User: The target is the auto-transporter adhesin head GIN domain-containing protein from Flavobacteriia.

Target sequence: MKYLQLVLTILMMGIFSQSFSQDFHASTTKVEYEAGSLKLTAKFFTEDLEKAVGASAASKSDFDNKARSYSSSRLTLKVNGSLIGLTYVGSQTTDKSTRLYFKADNVAGINDIEIKNAMLTEIFADQQNLVTFDVNGVRKSFTAKKGDESGKVTF

Starting binder: MERDYEPSEEYLERVSDYLEDLARSGVVPADPNDPDFRRNADMLFPGLPPERREERIARILAAVA

In silico complex, binder last:
């Protein structure tokens, strides 16, 4: 019986803390596999990404250096149980969105991918990171969020 | 509470952009009558009257067509 009272107390605290207006904090990352290469395109709202990275997207070289460092431990893939080396390719900012591009070459035969996506979850508790996969003709998704940043998808 | 007032235009723009990406992904059909697409749209537009919500959905799907 004490666990029911604890659960109800937690729910009431959660409801109260959500009484204020807030913006929409989300990203989308597309994972594609073609000709033995993985390609990731991660799209963010520019303002949110600049805050996390600590650089203006208008300062392209500085932004790319910091975005590469920021993302290196926060966005990772394991393919068939083995961590793969993602290469940061670059960025592009259009309107209010910024895309980060990553790749991995020479990735043989994908059966499963485990993704970690902790991008921006350290600054926005409500950040939702949608990851969509288009691998071997199979389309699937995983949503990463604070406290639940890793998921495994089979193909 | 978010259920009792109309969302800001910035919120609506961000949600619309997110739903466009979802529609382009092919993970769910880009179809206004698809139950998974509909569930995401309904959950993310909680303060919009149904007519305004349908108008937004139609614009999202037209943008990805």
């Amino acid at each position: 019986m004490k666990y029911l009272q604890l659960v109800l107390t937690i729910l009431m605290m959660g409801i109260f803390s959500q009484s204020f207006s807030q913006d929409f904090h989300a990203s989308t990352t597309k994972v594609e596999y073609e000709a033995g290469s993985l390609k990731l395109t991660a799209k963010f709202f520019t303002e949110d990404l600049e805050k996390a990275v600590g650089a203006s997207a208008a300062s392209k070289s500085d932004f790319d250096n910091k975005a590469r460092s920021y993302s290196s431990s926060r966005l990772t893939l394991k393919v068939n149980g083995s961590l793969i080396g993602l290469t940061y390719v670059g960025s592009q900012t259009t309107d209010k969105s910024t895309r980060l591009y990553f790749k991995a070459d020479n990735v043989a035969g994908i059966n499963d991918i485990e993704i970690k996506n902790a991008m921006l979850t350290e600054i926005f508790a409500d950040q939702q990171n949608l990851v969509t996969f288009d691998v071997n003709g199979v389309r699937k998704s995983f949503t990463a969020k604070k406290g639940d940043e890793s998921g495994k998808v089979t193909f | 509470m978010e259920r009792d007032y109309e969302p800001s235009e910035e919120y609506l723009e961000r949600v619309s952009d997110y739903l466009e990406d979802l529609a382009r992904s092919g993970v769910v059909p880009a179809d206004p009558n698809d139950p998974d697409f509909r569930r995401n749209a309904d959950m993310l537009f909680p303060g919009l009257p149904p007519e305004r919500r349908e108008e937004r959905i139609a614009r999202i799907l037209a943008a990805v067509a």

Advisor: All structures and effects on binding here are computed estimates, untested by experiment.

User: What's the likely effect of R14E+D21R+V27L in the binder?

Advisor: Likely a large loss in binding, so the starting design remains the reference. There, binder R14 forms salt bridges with target D23 and D48, binder D21 pairs with target K43, and binder V27 lies against target T132, K140 and S141. The variant has no reliable pose. Both charge reversals would put like charges together, which probably contributes.

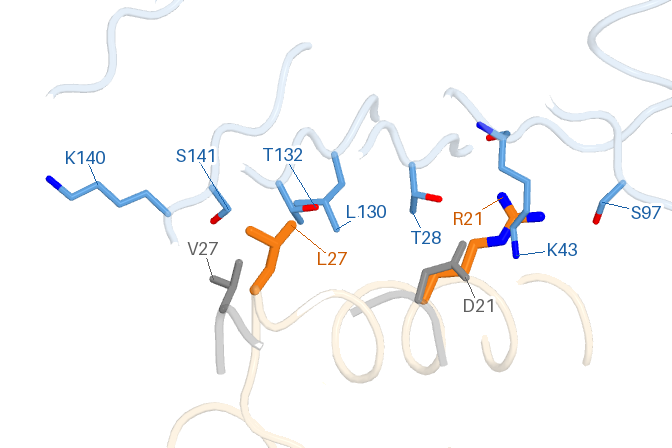
V27L and D21R laid onto the reference pose, with old side chains gray, new ones orange and target residues, including T28, K43 and T132, blue. In every panel, a dashed line is a polar contact in that particular model; the text counts only contacts that most of the models share.

User: State whether R14L+Y18M+D21E is favourable or unfavourable for binding.

Advisor: Strongly unfavourable, as modelled. The binder takes a different pose, in which L14 meets target F45 and K96 without arginine's salt bridges. Binder Y18 covered target F24, A26, T28 and L130, and of these M18 keeps only T28. Binder E21 pairs with target K43 and R99, apparently too little to compensate.

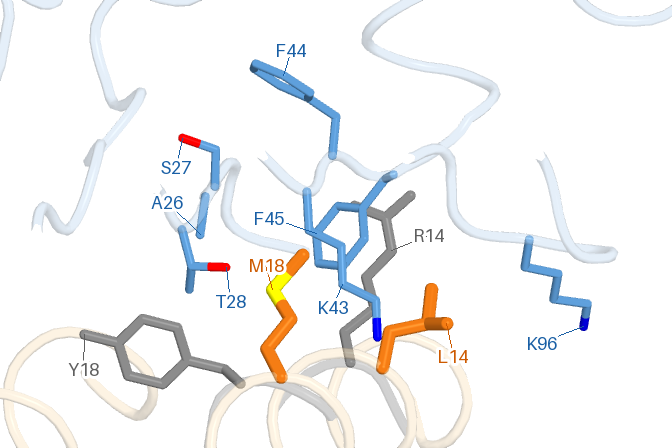
Y18M and R14L with target T28, K43, F45 and K96.

User: Does the N40A+M43I variant bind less well than the reference?

Advisor: No, it is predicted to bind about as well, and the reference stays. Both positions are in the binder's second helix, with no lasting target contact before or after. The pose shifts and binder V27 leaves target T132, K140 and S141, suggesting that those contacts are dispensable.

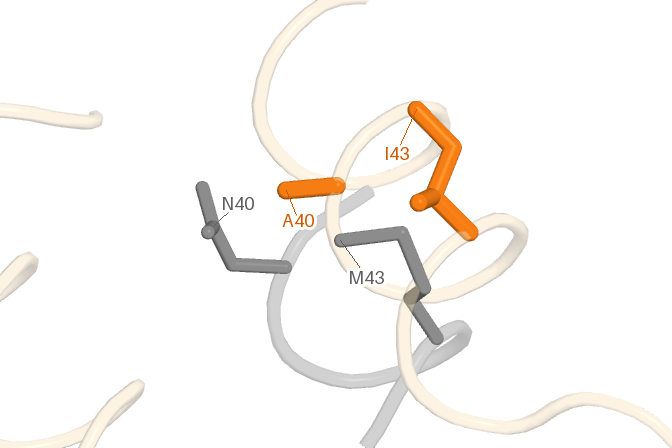
M43I and N40A, with no target residue near enough to draw.

User: Briefly describe the binding consequence of E13V+R14M.

Advisor: A steep predicted decline. No dependable pose emerges. Valine cannot reproduce the salt bridge from binder E13 to target K96. Methionine keeps much of R14's length but lacks the charged tip that pairs with target D23 and D48 and can hydrogen-bond to the backbone of F24. Either loss could matter.

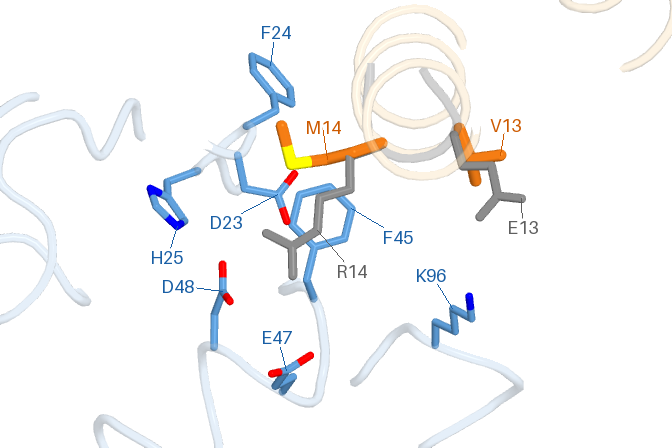
R14M and E13V laid onto the reference pose, beside target D23, F24, D48 and K96.

User: What's the likely effect of E2P+V15A?

Advisor: Likely a gain in binding, and this variant becomes the reference. Binder E2 only grazed target F20, and P2 makes no stable contact. In the first helix, A15 touches target F24 more lightly than valine did, while binder V27 leaves target T132, K140 and S141. The contacts don't explain the gain, though proline may stiffen the opening loop and alanine generally suits a helix better than valine.

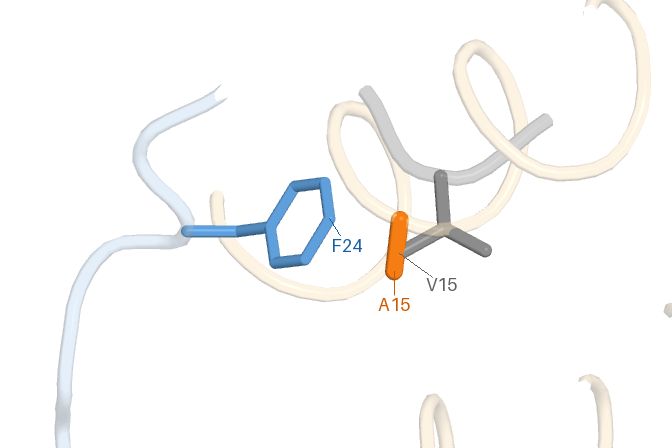
V15A beside target F24.

User: Is Y5F+G26Y favourable or unfavourable?

Advisor: Predicted to be very unfavourable. Both mutations are in binder loops. F5 rests against target F20 as tyrosine did, and Y26 brushes target R139 where glycine had no regular partner. The pose shifts, with binder M1 leaving target F16 and binder L22 meeting target L130. The loop may need glycine's flexibility, but neither mutation is isolated.

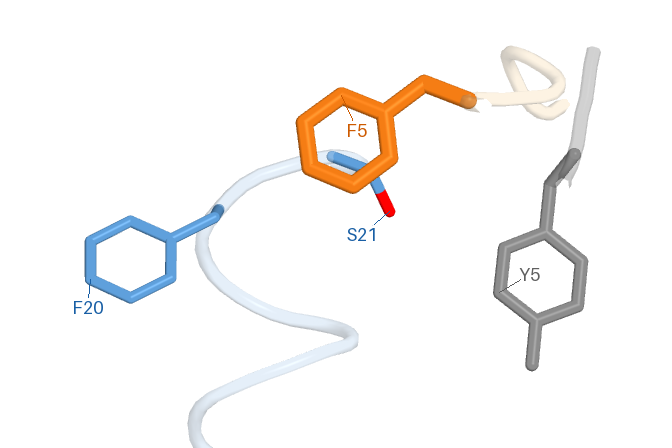
Y5F near target F20 and S21, with the old binder laid onto the new pose.

User: Does Y5H+V27A bind less well than the reference?

Advisor: No, about as well in the prediction, so it isn't carried forward. Binder H5 gives up tyrosine's contact with target F20, and binder M1 again leaves target F16. Binder V27 lay against target L130, whereas A27 just skims target S141 and binder L22 takes up contact with L130. These loop contacts appear to contribute little.

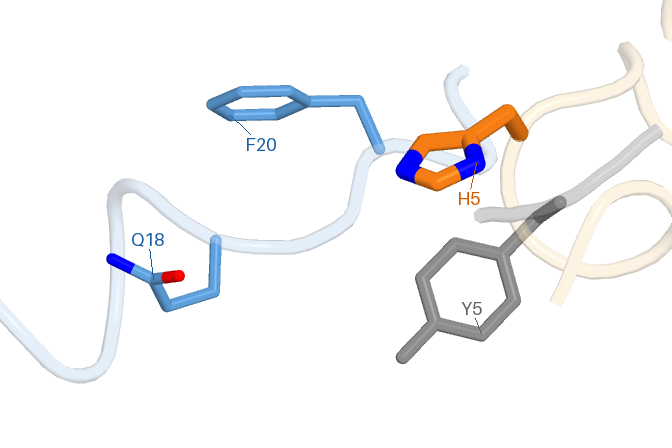
Y5H with target Q18 and F20.

User: Sum up the binding consequence of E13I+R14N+Y18V.

Advisor: A severe computed decline. The variant cannot be placed with confidence. It removes the charges that pair with target K96 and D48, along with the ring covering target F24, A26 and T28. Asparagine and valine are probably too short to span that surface.

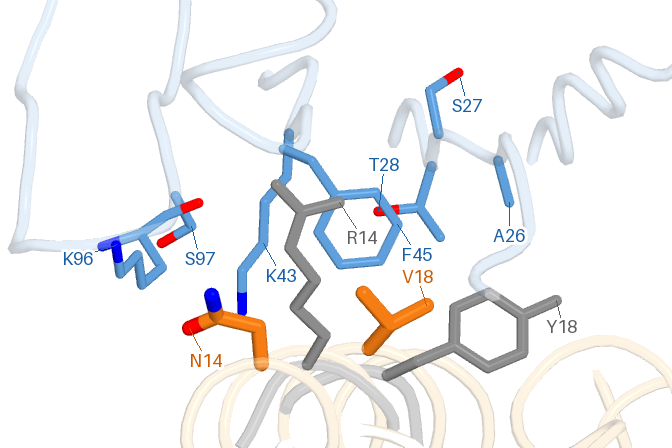
R14N and Y18V with target A26, T28, F45 and K96.

User: What's the likely effect of E10Q+S25D?

Advisor: Likely no real change, and the reference stands. Binder E10 sat near the like-charged target E47, whereas Q10 hydrogen-bonds to target D23, with which binder R14 regains its salt bridge. Binder D25 pairs with target K30, replacing serine's faint contacts. These gains may be offset as binder Y11 leaves target Q22 and binder D21 loses its hydrogen bond to target T28.

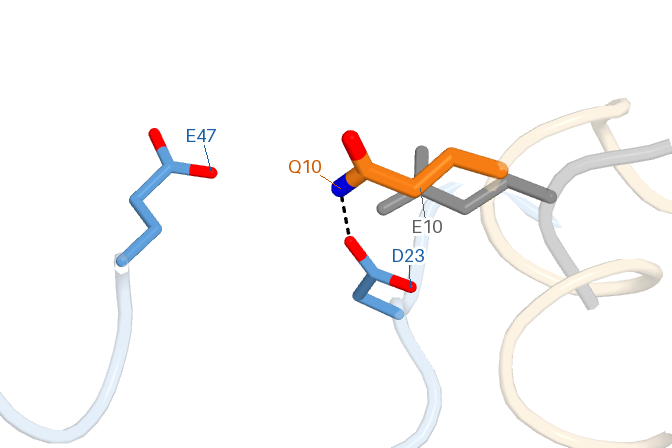
E10Q with target D23 and E47.

User: State whether Y18L+D21R is favourable or unfavourable.

Advisor: Highly unfavourable by prediction, with no trustworthy pose. Leucine lacks the broad ring that binder Y18 lays across target F24, A26 and T28. Binder D21 paired with target K43 and hydrogen-bonded to T28, and an arginine there would presumably repel the lysine.

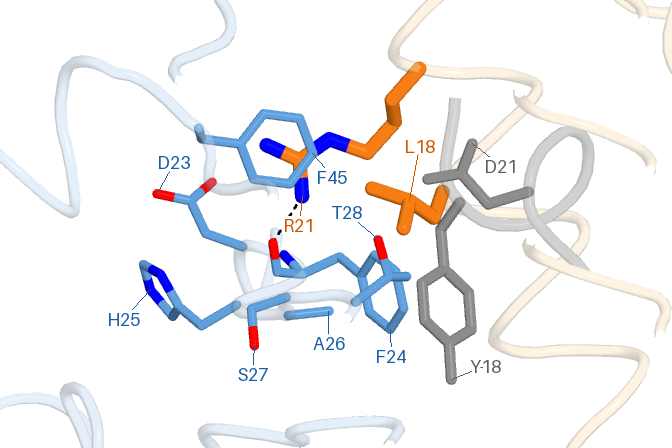
Y18L and D21R with target F24, A26, T28 and F45.

User: Does Y11E+R14H+Y18F bind less well than the reference?

Advisor: Yes, it is expected to bind far less well, and its pose is uncertain. Binder Y11 lay along target Q22, D23 and F24, so glutamate would bring negative charge near D23. Histidine is shorter than arginine and mostly neutral, a poor partner for target D48. Y18F removes only a hydroxyl, whose value can't be separated here.

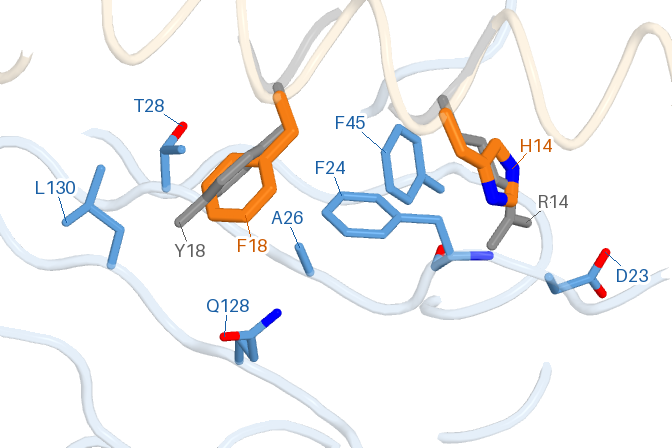
Y18F and R14H laid onto the reference pose, near target D23, F24, T28 and L130.

User: What is the binding consequence of Y5F+D17F?

Advisor: A sharp modelled decline. Binder D17 formed a salt bridge with target K43, while F17 leans on target F45 and S97, and binder D21 loses its packing against target T28. Binder F5 also leaves target F20, but that loss was tolerated in the Y5H variant. The missing salt bridge is thus a plausible cause, although Y5F can't be excluded.

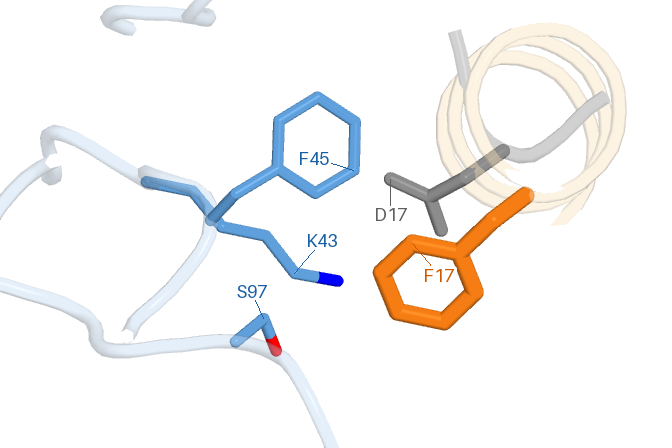
D17F with target K43, F45 and S97.

User: What's the likely effect of S25L+D36A?

Advisor: Likely a gain in binding, making this the new reference. Binder S25, at the end of the first helix, hardly reached target T132 and R139. L25 settles against target T28, K30 and T132, whose methyl and methylene groups probably suit leucine. The pose shifts, drawing binder D21 away from target T28 and against K43. Binder position 36 has no persistent contact either way, though D36A could help indirectly.

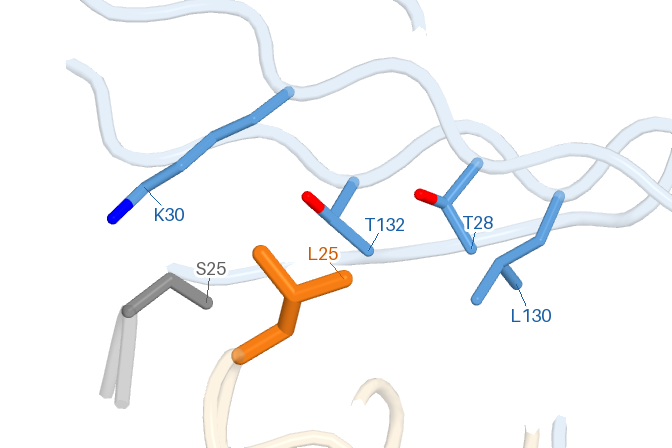
S25L with target T28, K30, L130 and T132.

User: Is Y18L+R39L favourable or unfavourable for binding?

Advisor: Strongly unfavourable in the prediction. Binder Y18 spanned target F24, A26, T28 and L130, but L18 reaches only F24. The pose moves, and binder L25 loses target T132. Binder position 39 doesn't engage the target steadily in either form, so the lost ring is the likelier cause.

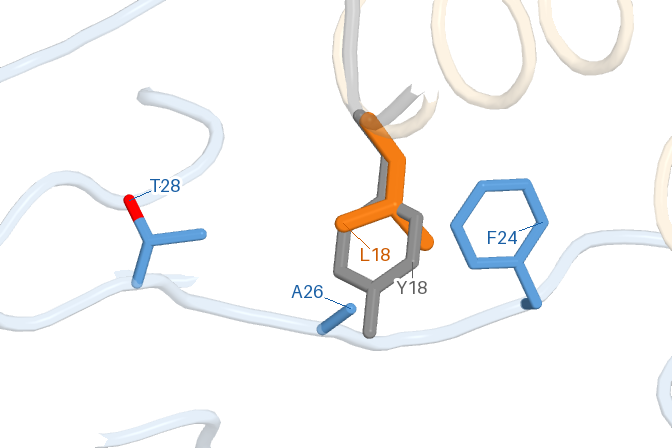
Y18L near target F24, A26 and T28, with the old binder laid onto the new pose.

User: Does R14L+R39V bind less well than the reference?

Advisor: Yes, far less well as computed, and no convincing pose is found. Leucine could in principle still touch target F24 and F45, but it cannot supply binder R14's salt bridge to target D48 or its hydrogen bond to the F24 backbone. Binder R39 had no stable contact to lose, which points toward R14L.

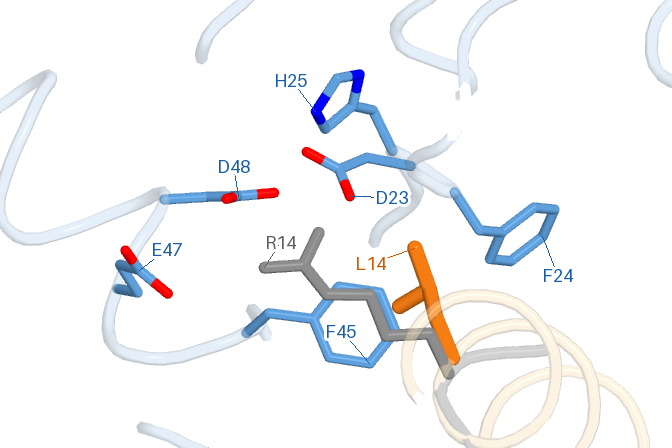
R14L laid onto the reference pose, beside target D23, F24, F45 and D48.

User: Briefly describe the binding consequence of E10F+D21E+M43F.

Advisor: A large predicted decline. Binder F10 rests on target D23 where glutamate faced like charges, binder E21 keeps the salt bridge to target K43 and touches T28, and binder position 43 still lacks a steady partner. The pose shifts and binder L25 loses target T132. The longer glutamate may displace the helix, but the contacts don't clearly explain so large a loss.

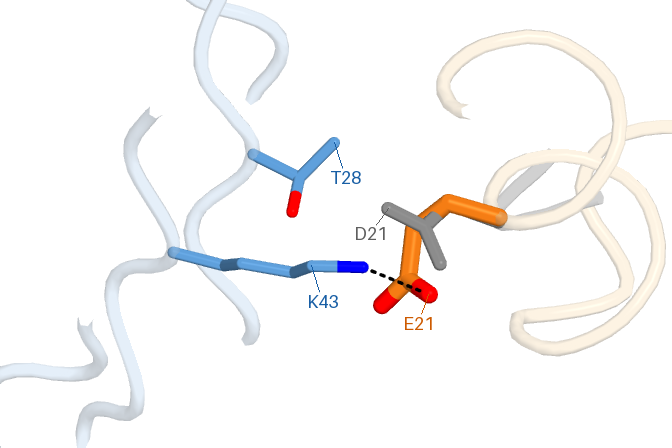
D21E with target T28 and K43.

User: What's the likely effect of E10S+L22M+I60V?

Advisor: Likely a gain in binding, and the variant becomes the reference. Binder E10 sat near the acidic target D23 and E47, whereas neutral S10 hydrogen-bonds to D23. That aspartate also gains a backbone hydrogen bond from binder Y11 and a salt bridge with binder R14. Binder M22 only grazes target L130, as leucine did, and position 60 in the third helix makes no lasting contact. Relief of repulsion may help, but E10Q+S25D also removed that charge without a net gain, so serine's size or the accompanying mutations may matter.

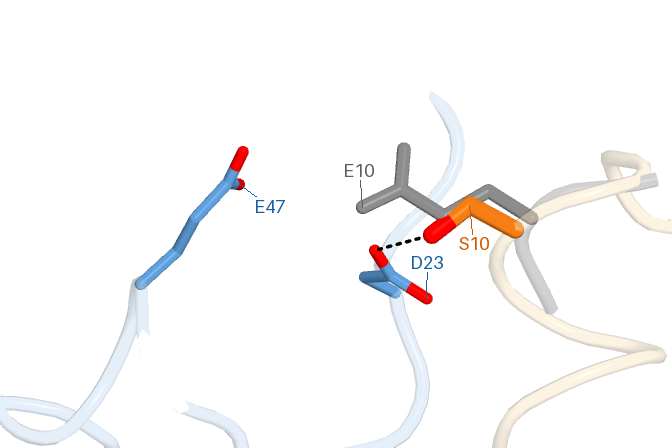
E10S with target D23 and E47.

User: State whether R14Y+L44E is favourable or unfavourable.

Advisor: Predicted to be heavily unfavourable, with no reliable pose. Tyrosine cannot replace binder R14's salt bridges to target D23 and D48. Binder L44, in the second helix, lay against target F24, and glutamate would put a charge beside that nonpolar ring. Both changes may hurt.

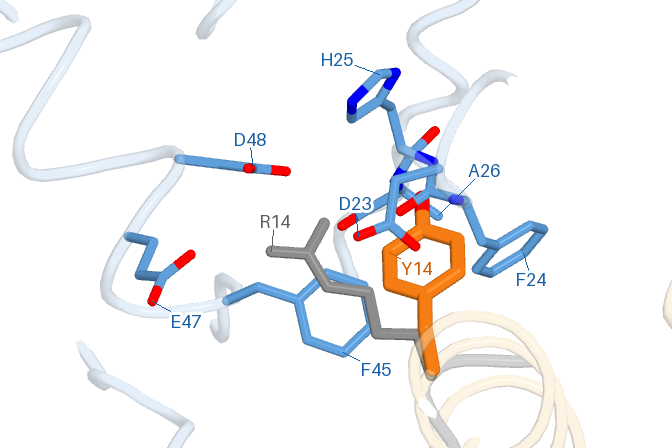
R14Y laid onto the reference pose, near target D23, F24, F45 and D48.

User: Which design is best overall, and what does this target want from a binder?

Advisor: The best carries E2P+E10S+V15A+L22M+S25L+D36A+I60V. It has a confidently modelled interface and is predicted to bind far better than the start.

Final binder: MPRDYEPSESYLERASDYLEDMARLGVVPADPNDPAFRRNADMLFPGLPPERREERIARVLAAVA

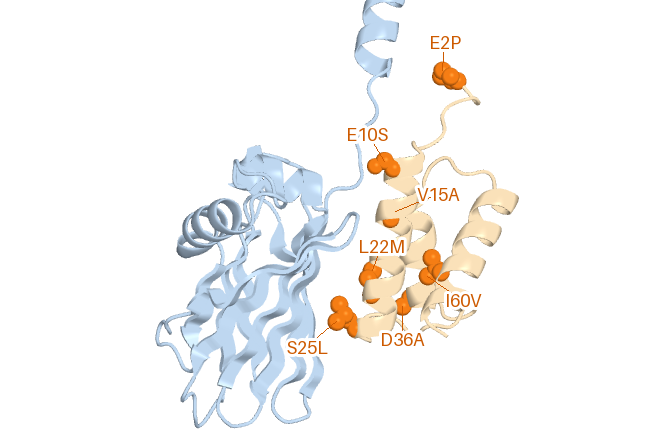
The final complex, with the target pale blue, the binder pale orange and side chains that differ from the start as orange spheres.

The predictions favour an interface carried by the binder's first helix. At its centre are an arginine at 14, pairing with target D23 and D48 while lying against F24 and F45, and a tyrosine at 18, spanning target F24, A26, T28 and L130. Every variant replacing either fares far worse, though always alongside other mutations. Binder Y11, A15 and L44 complete the packing around target F24.

Around that centre, they favour keeping binder E13 opposite target K96 and the short acids D17 and D21 opposite target K43. A small, neutral hydrogen-bonding residue appears to suit binder position 10, near target D23, and leucine appears to suit position 25, against target T28, K30 and T132. They argue against reversing or removing the paired charges or shrinking the ring at binder position 18 and, more tentatively, against lengthening D21, adding bulk at G26 or placing a charge at L44.